# Side-chain replacements in a minibinder against a bacterial nucleotidyltransferase domain protein

The target is a bacterial nucleotidyltransferase domain protein.

Target sequence: MTVTTKQQVISLLEQNQGELRRLGVSRCGLFGSFRTEQTTEKSDVDILVVFQPGMKTFNNFMDLCFFLEDLFGRSVDLVTPESLSPFFGQRILDEVEYVPFGS

Starting binder sequence: SEDLVEILFFSAKRIERPELGLWVDIVNITVVPKGAPESLRSDLVIVKEEPYGEPPPTREDYQRAFMALVDAVLAQ

Predicted structure:
Amino acid sequence: MTVTTKQQVISLLEQNQGELRRLGVSRCGLFGSFRTEQTTEKSDVDILVVFQPGMKTFNNFMDLCFFLEDLFGRSVDLVTPESLSPFFGQRILDEVEYVPFGS
Amino acid sequence: SEDLVEILFFSAKRIERPELGLWVDIVNITVVPKGAPESLRSDLVIVKEEPYGEPPPTREDYQRAFMALVDAVLAQ
Repeated sequence: MTVTTKQQVISLLEQNQGELRRLGVSRCGLFGSFRTEQTTEKSDVDILVVFQPGMKTFNNFMDLCFFLEDLFGRSVDLVTPESLSPFFGQRILDEVEYVPFGS
Repeated sequence: SEDLVEILFFSAKRIERPELGLWVDIVNITVVPKGAPESLRSDLVIVKEEPYGEPPPTREDYQRAFMALVDAVLAQ
């Protein structure tokens, strides 16, 4: 399956929150063309990810990225809030649609 | 050496090259030395070939490649 809509992305993230936690994710959200619903057939899925303490590692980034690519059928770009530019980062933070994770 | 950098961006994609009998995996990572401004970031690329019928590259293969690239960045 290849995602084409914002709601498909959000629903898949919600449905897979257990595996996301096992991969070290504390919180995640959608931004970019899928968030703004301005996608093309070549659009990547842009994910803002917050890792649990101590889980921000290369292996966890890689495993998460490949997991989400398989899940979405599209390439995935991963960024963290702490890596955002002070000039443009607030714009992304204001745009992000966070996935409601149950507790 | 991973502890000495911050990962700012991570993406991966897989491209099929059937004329060569393989997939190409391309991983792009942007890093910056911890405590350094973002203007000192480095864009790293890992390219792995995955021939049909052979095991794919492992996590350790990717981590080894990443560590070598980070070490090279920090040595300069």

All structures and outcomes here are computed rather than measured, so real binding may differ.

1. What happens when the binder takes Glu2Asn in its opening loop and Ser11Gly in its first strand? Computed binding goes down. Glu2 rests against target Thr57 and Phe58 and hydrogen-bonds to the Phe58 backbone, whereas Asn2 has no lasting contact. Gly11 only grazes target Asp77, where Ser11 packs. Either loss could be responsible, and the starting design stays.

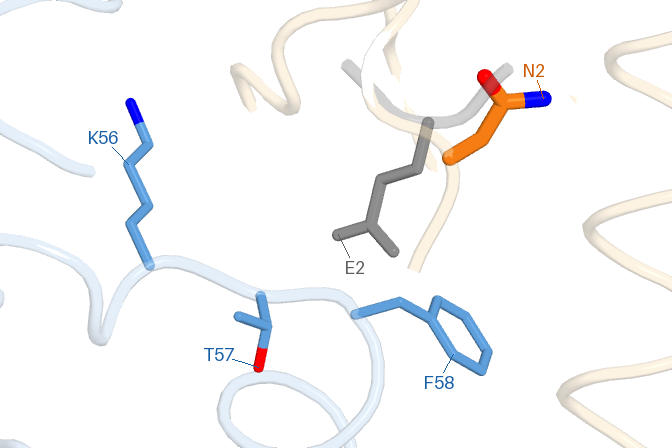
Glu2Asn near target Lys56, Thr57 and Phe58, with the old side chain gray, the new one orange and target residues blue. The close-ups each come from a single predicted structure, whose polar contacts are dashed; some don't hold up in repeat predictions, and the text doesn't count them.

2. How do Phe10Trp and Ser11Thr fare in the first strand? The calculation disfavors this variant. Like Phe10, Trp10 lies against target Phe58, Phe61, Met62 and Cys65 and pairs with the backbone of target Leu78, while Thr11 still meets target Asp77. These unchanged contacts do not explain the loss.

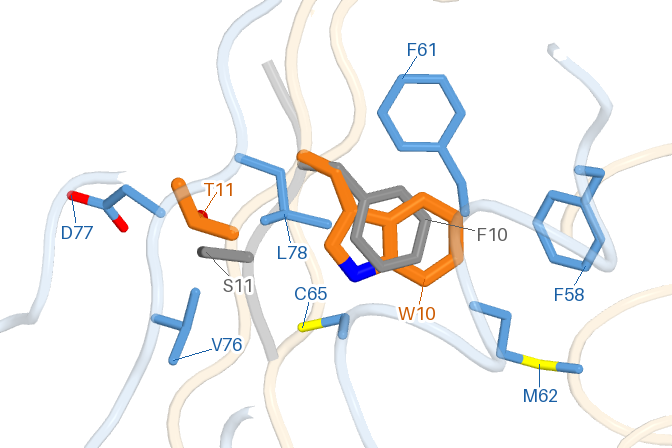
Phe10Trp and Ser11Thr beside target Phe58, Phe61, Met62, Cys65 and Asp77.

3. What about Phe9Ala in the first strand with Phe66Val in the helix? The predicted loss is large. Ala9 retains target Val79 but no longer reaches Asp77. Val66 still touches target Phe58, but binder Phe10 and Tyr62 lose that ring as binder Met67 gains it. Removing aromatic bulk may disturb the packing there, though neither replacement is tested alone.

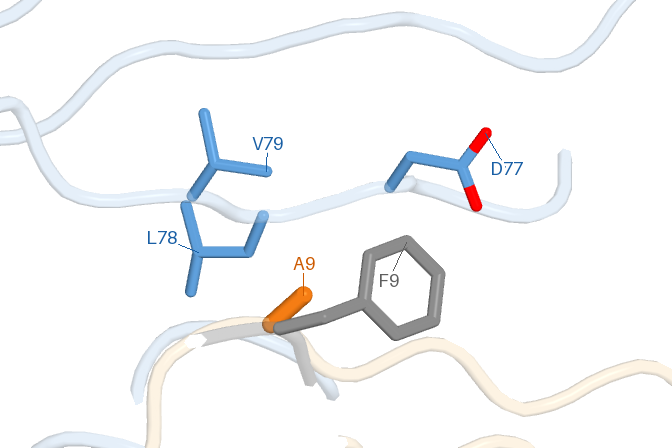
Phe9Ala beside target Asp77, Leu78 and Val79.

4. Does Lys13Asn, further along the first strand, make a difference? Computed binding stays about level. Lys13 only brushes target Glu69 and Ser75, while Asn13 hydrogen-bonds to Ser75. Such a bond may do little more than replace one to water, and the variant is not kept.

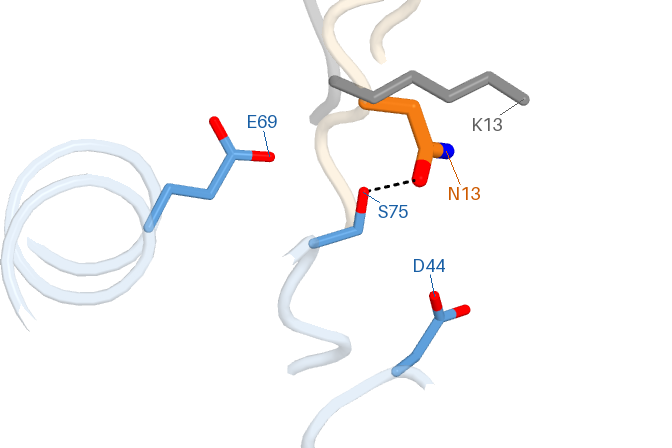
Lys13Asn near target Asp44, Glu69 and Ser75.

5. What follows from Val27Pro in the binder's second strand and Ile46Val in its third? The modelled interface deteriorates sharply. Direct contacts explain little: position 27 has no stable target partner before or after, and Ile46 gives up only a glancing touch on target Phe58. Proline lacks the backbone NH used in strand pairing, so a disturbed binder sheet is one possible cause.

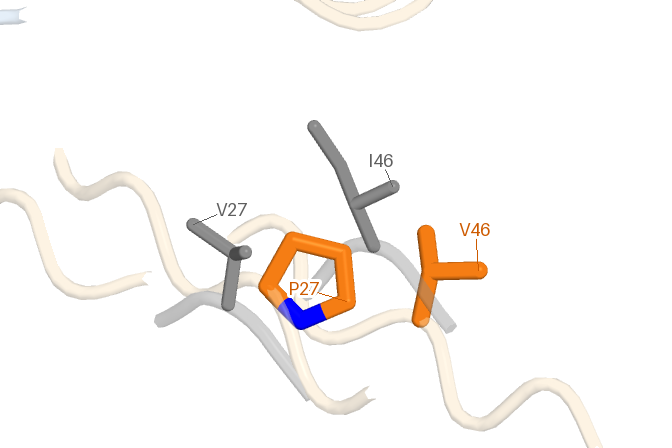
Val27Pro and Ile46Val, with the old binder laid onto the new pose.

6. How does the design respond to Phe10Met in the first strand? This replacement is expected to enhance affinity greatly, giving a new best design so far. The binder shifts on the target. Met10 keeps target Phe58 and Phe61, trades Met62 and Cys65 for Thr57 and Thr80, and pairs its backbone with Thr80 instead of Leu78. Binder Leu8 gains a backbone hydrogen bond to target Lys56, while binder Glu6 loses both its salt bridge to that lysine and its unfavorable closeness to target Glu82. A flexible hydrophobic chain may let the strand settle where a rigid ring cannot.

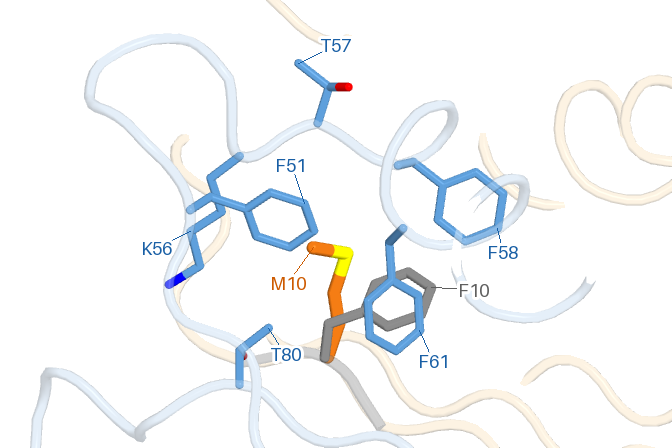
Phe10Met among target Thr57, Phe58, Phe61 and Thr80, with the old binder laid onto the new pose.

7. With Met10 carried forward, what do Glu38Ser in a loop and Phe66Trp in the helix do? Predicted affinity hardly moves, and neither is kept. Ser38 still meets target Leu84, and Trp66 still covers target Phe58, although binder Glu2 and Val27 lose contacts with that residue. Position 66 appears to tolerate a larger aromatic ring.

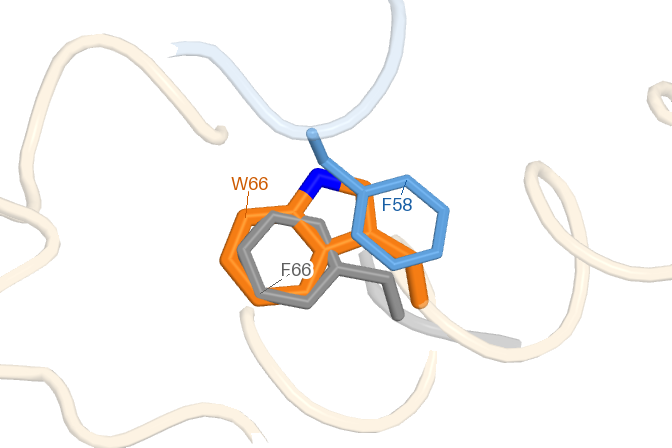
Phe66Trp beside target Phe58.

8. What is the effect of Leu8Val in the first strand? The calculation is essentially indifferent, so Leu8 stays. Both residues hydrogen-bond to target Lys56 through their backbone, which probably explains why a shorter side chain matters so little.

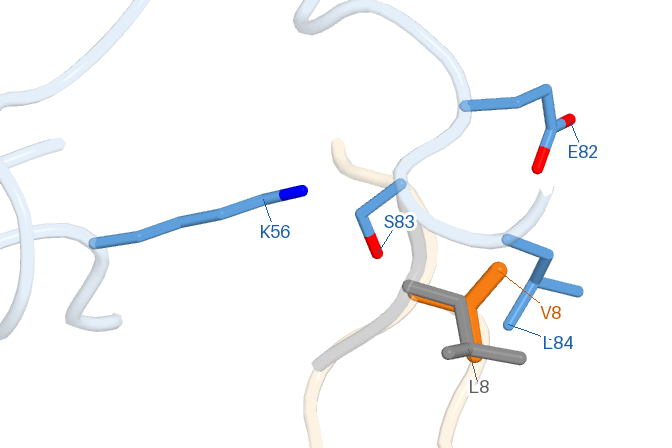
Leu8Val near target Lys56, Glu82, Ser83 and Leu84.

9. Where does Met10Tyr lead? Computed binding drops steeply. The pose shifts toward the starting arrangement, with Tyr10 against target Met62 and Cys65 and its backbone paired with Leu78 rather than Thr80. Binder Leu8 loses its bond to target Lys56, and binder Glu6 again lies near both Lys56 and Glu82. This supports the idea that a ring here imposes a less favorable strand alignment.

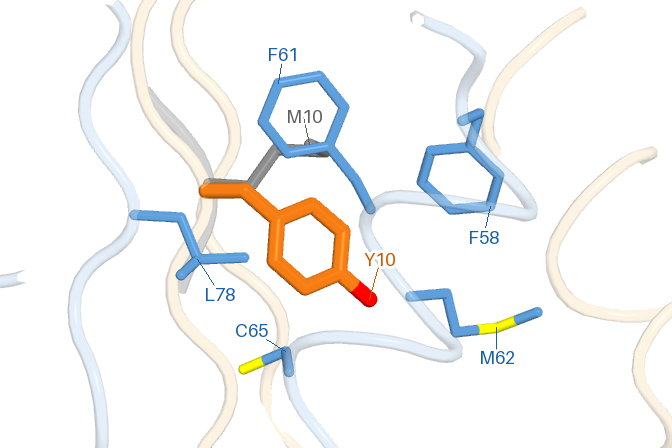
Met10Tyr among target Phe58, Phe61, Met62, Cys65 and Leu78, with the old binder laid onto the new pose.

10. And Met10Val, at the same strand position? It is strongly disfavored by the calculation. The binder moves, leaving Val10 against only target Phe61 and Cys65, without the hydrogen bonds to Thr80. Binder Ser11 and Ala12 also lose their packing against target Val79 and Phe61, respectively. Hydrophobicity alone seems insufficient, perhaps because short, branched valine lacks methionine's reach.

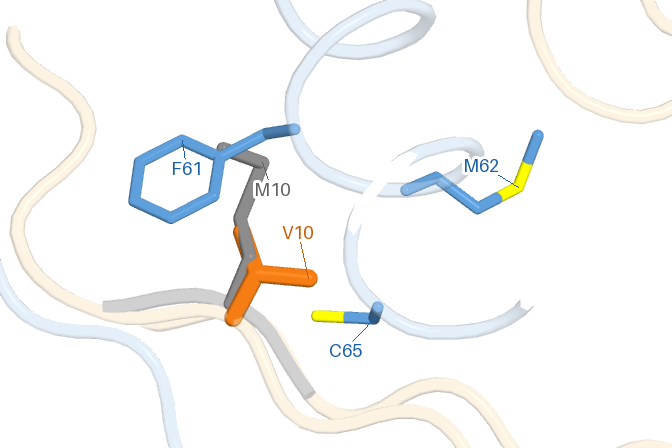
Met10Val near target Phe61, Met62 and Cys65, with the old binder laid onto the new pose.

11. What does Val27Thr do in the second strand? The modelled interface is about as good as before, and Val27 remains. Valine touches target Phe58 and Met62, while threonine keeps only Phe58. Both are branched residues suited to strands, which may be why the added hydroxyl is tolerated.

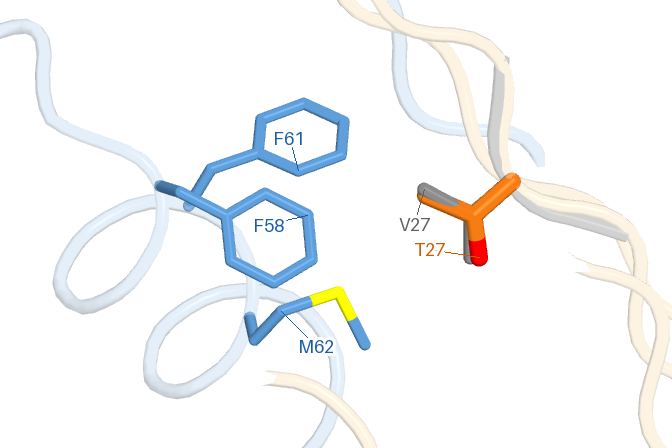
Val27Thr near target Phe58, Phe61 and Met62.

12. How does Met10Ser, in the first strand, compare with the best design so far? It is expected to reduce affinity greatly. Ser10 retains target Phe61 but loses Thr57, Phe58 and Thr80, and its backbone pairs with Leu78 instead. A small polar side chain presumably cannot fill the largely hydrophobic space that methionine occupies, and Met10 stays.

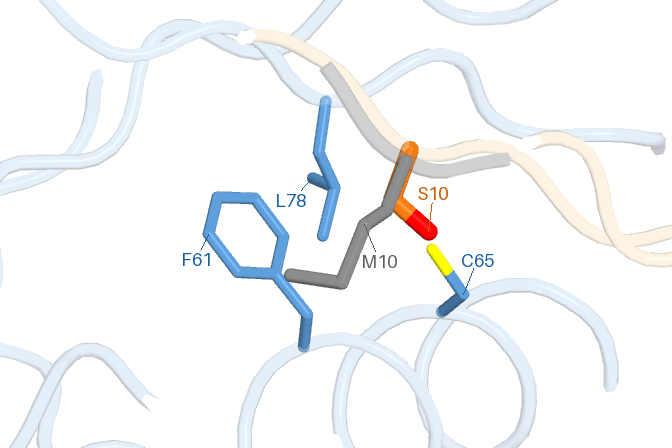
Met10Ser beside target Phe61, Cys65 and Leu78.

13. What comes of Arg41Asp, a charge reversal in a binder loop? There is no clear predicted gain or loss, and Arg41 is retained. Its salt bridge with target Glu82 disappears in the variant, where Asp41 finds no lasting partner. That ion pair seems to contribute little, possibly because water competes for both charges.

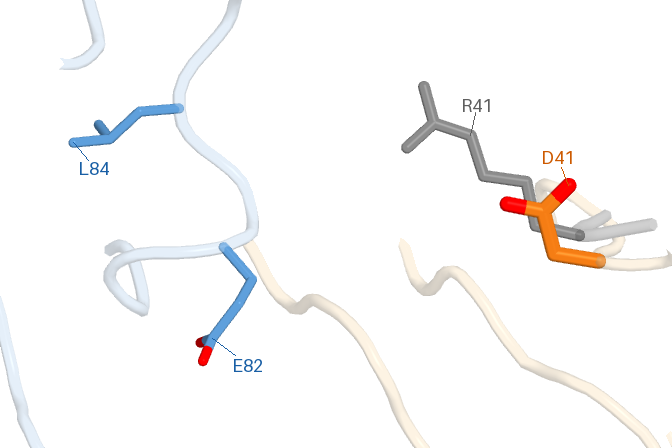
Arg41Asp near target Glu82 and Leu84.

14. What if the binder's helix takes Phe66Arg? Computed binding falls a long way. Binder Phe66 sits against target Phe58, but with arginine the binder cannot be placed reliably, so no new contacts can be described. A charged group is probably a poor substitute for a ring on this hydrophobic surface.

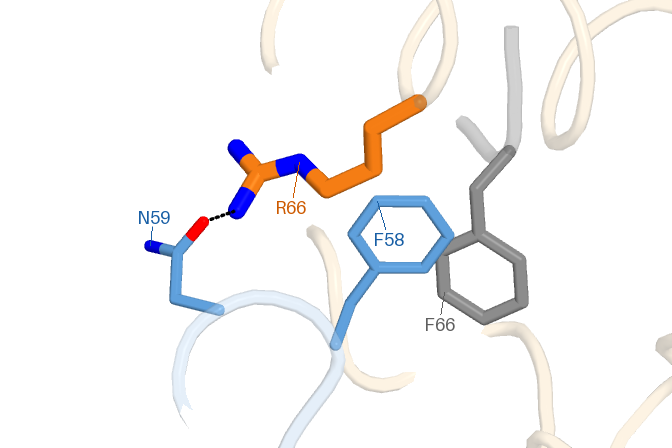
Phe66Arg near target Phe58 and Asn59.

15. How do Phe9Gly and Arg14Lys act together in the first strand? The modelled interface improves, and both join Met10 in the best design so far. Arg14 only skims the target, whereas Lys14 lies against target Glu69 and Ser75 and forms a salt bridge with Glu69. Gly9 gives up most of the ring's contact with target Thr80 and Glu82. Next door, Met10 stops packing against Thr80 but gains a backbone hydrogen bond to target Ser83. The gain could reflect the new charge pair, extra room for the strand, or both.

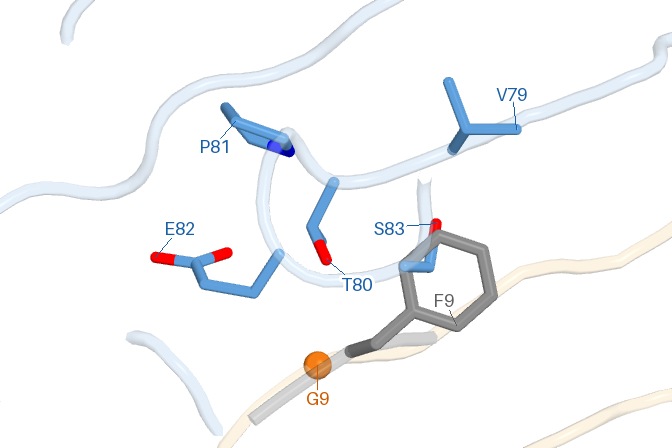
Phe9Gly beside target Thr80, Glu82 and Ser83.

16. What do Gly9Ala and Lys14Arg bring at those same positions? Predicted affinity is roughly unchanged, so neither is adopted. Ala9 settles against target Glu82 and Ser83, while Arg14 hydrogen-bonds to target Ser75 but lacks the salt bridge to Glu69. The effects may both be small or may cancel, so the bridge does not appear indispensable.

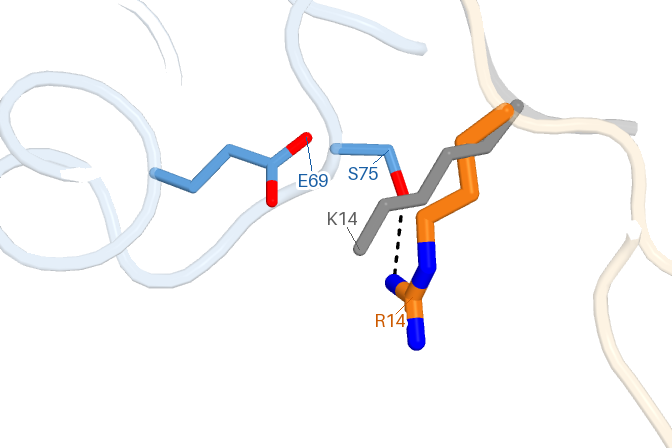
Lys14Arg beside target Glu69 and Ser75.

The best design overall carries Phe9Gly, Phe10Met and Arg14Lys. Its interface is modelled with confidence, and its predicted binding is far better than that of the start.

Final binder sequence: SEDLVEILGMSAKKIERPELGLWVDIVNITVVPKGAPESLRSDLVIVKEEPYGEPPPTREDYQRAFMALVDAVLAQ

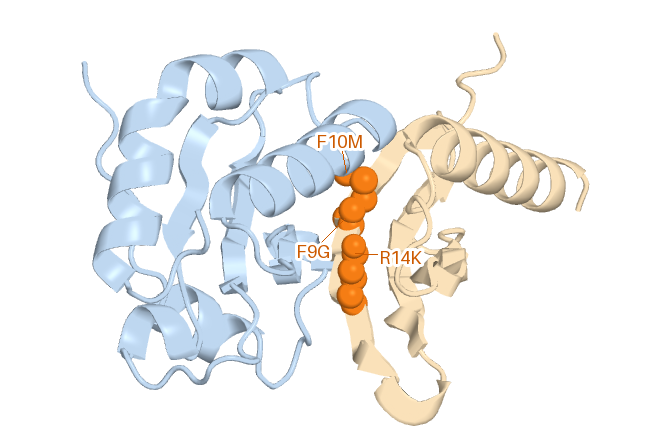
The final complex, with the target pale blue, the binder pale orange and side chains that differ from the start as orange spheres.

The predictions favor a binder that lays a strand along target Leu78 to Thr80 and covers the hydrophobic patch of target Phe58, Phe61, Met62 and Phe66. The clearest preference is for long, flexible methionine at binder position 10. In the final pose it reaches target Phe58 and Phe61 and pairs its backbone with Thr80, while binder Ala12 pairs with Leu78. Binder Ile7, Ile29, Ile46, Tyr62 and Phe66 surround target Phe58, and an aromatic ring, either phenylalanine or tryptophan, appears to suit position 66.

At the edges, the calculation favors a small residue at binder position 9 together with a basic one at 14, though their separate roles are unresolved. It tolerates valine at 8, threonine at 27 and the loop replacements tried at 38 and 41. It disfavors aromatic or short side chains at 10 and arginine at 66. Proline at 27, valine at 66 and glycine at 11 also merit caution, although each accompanies a predicted loss only alongside another replacement.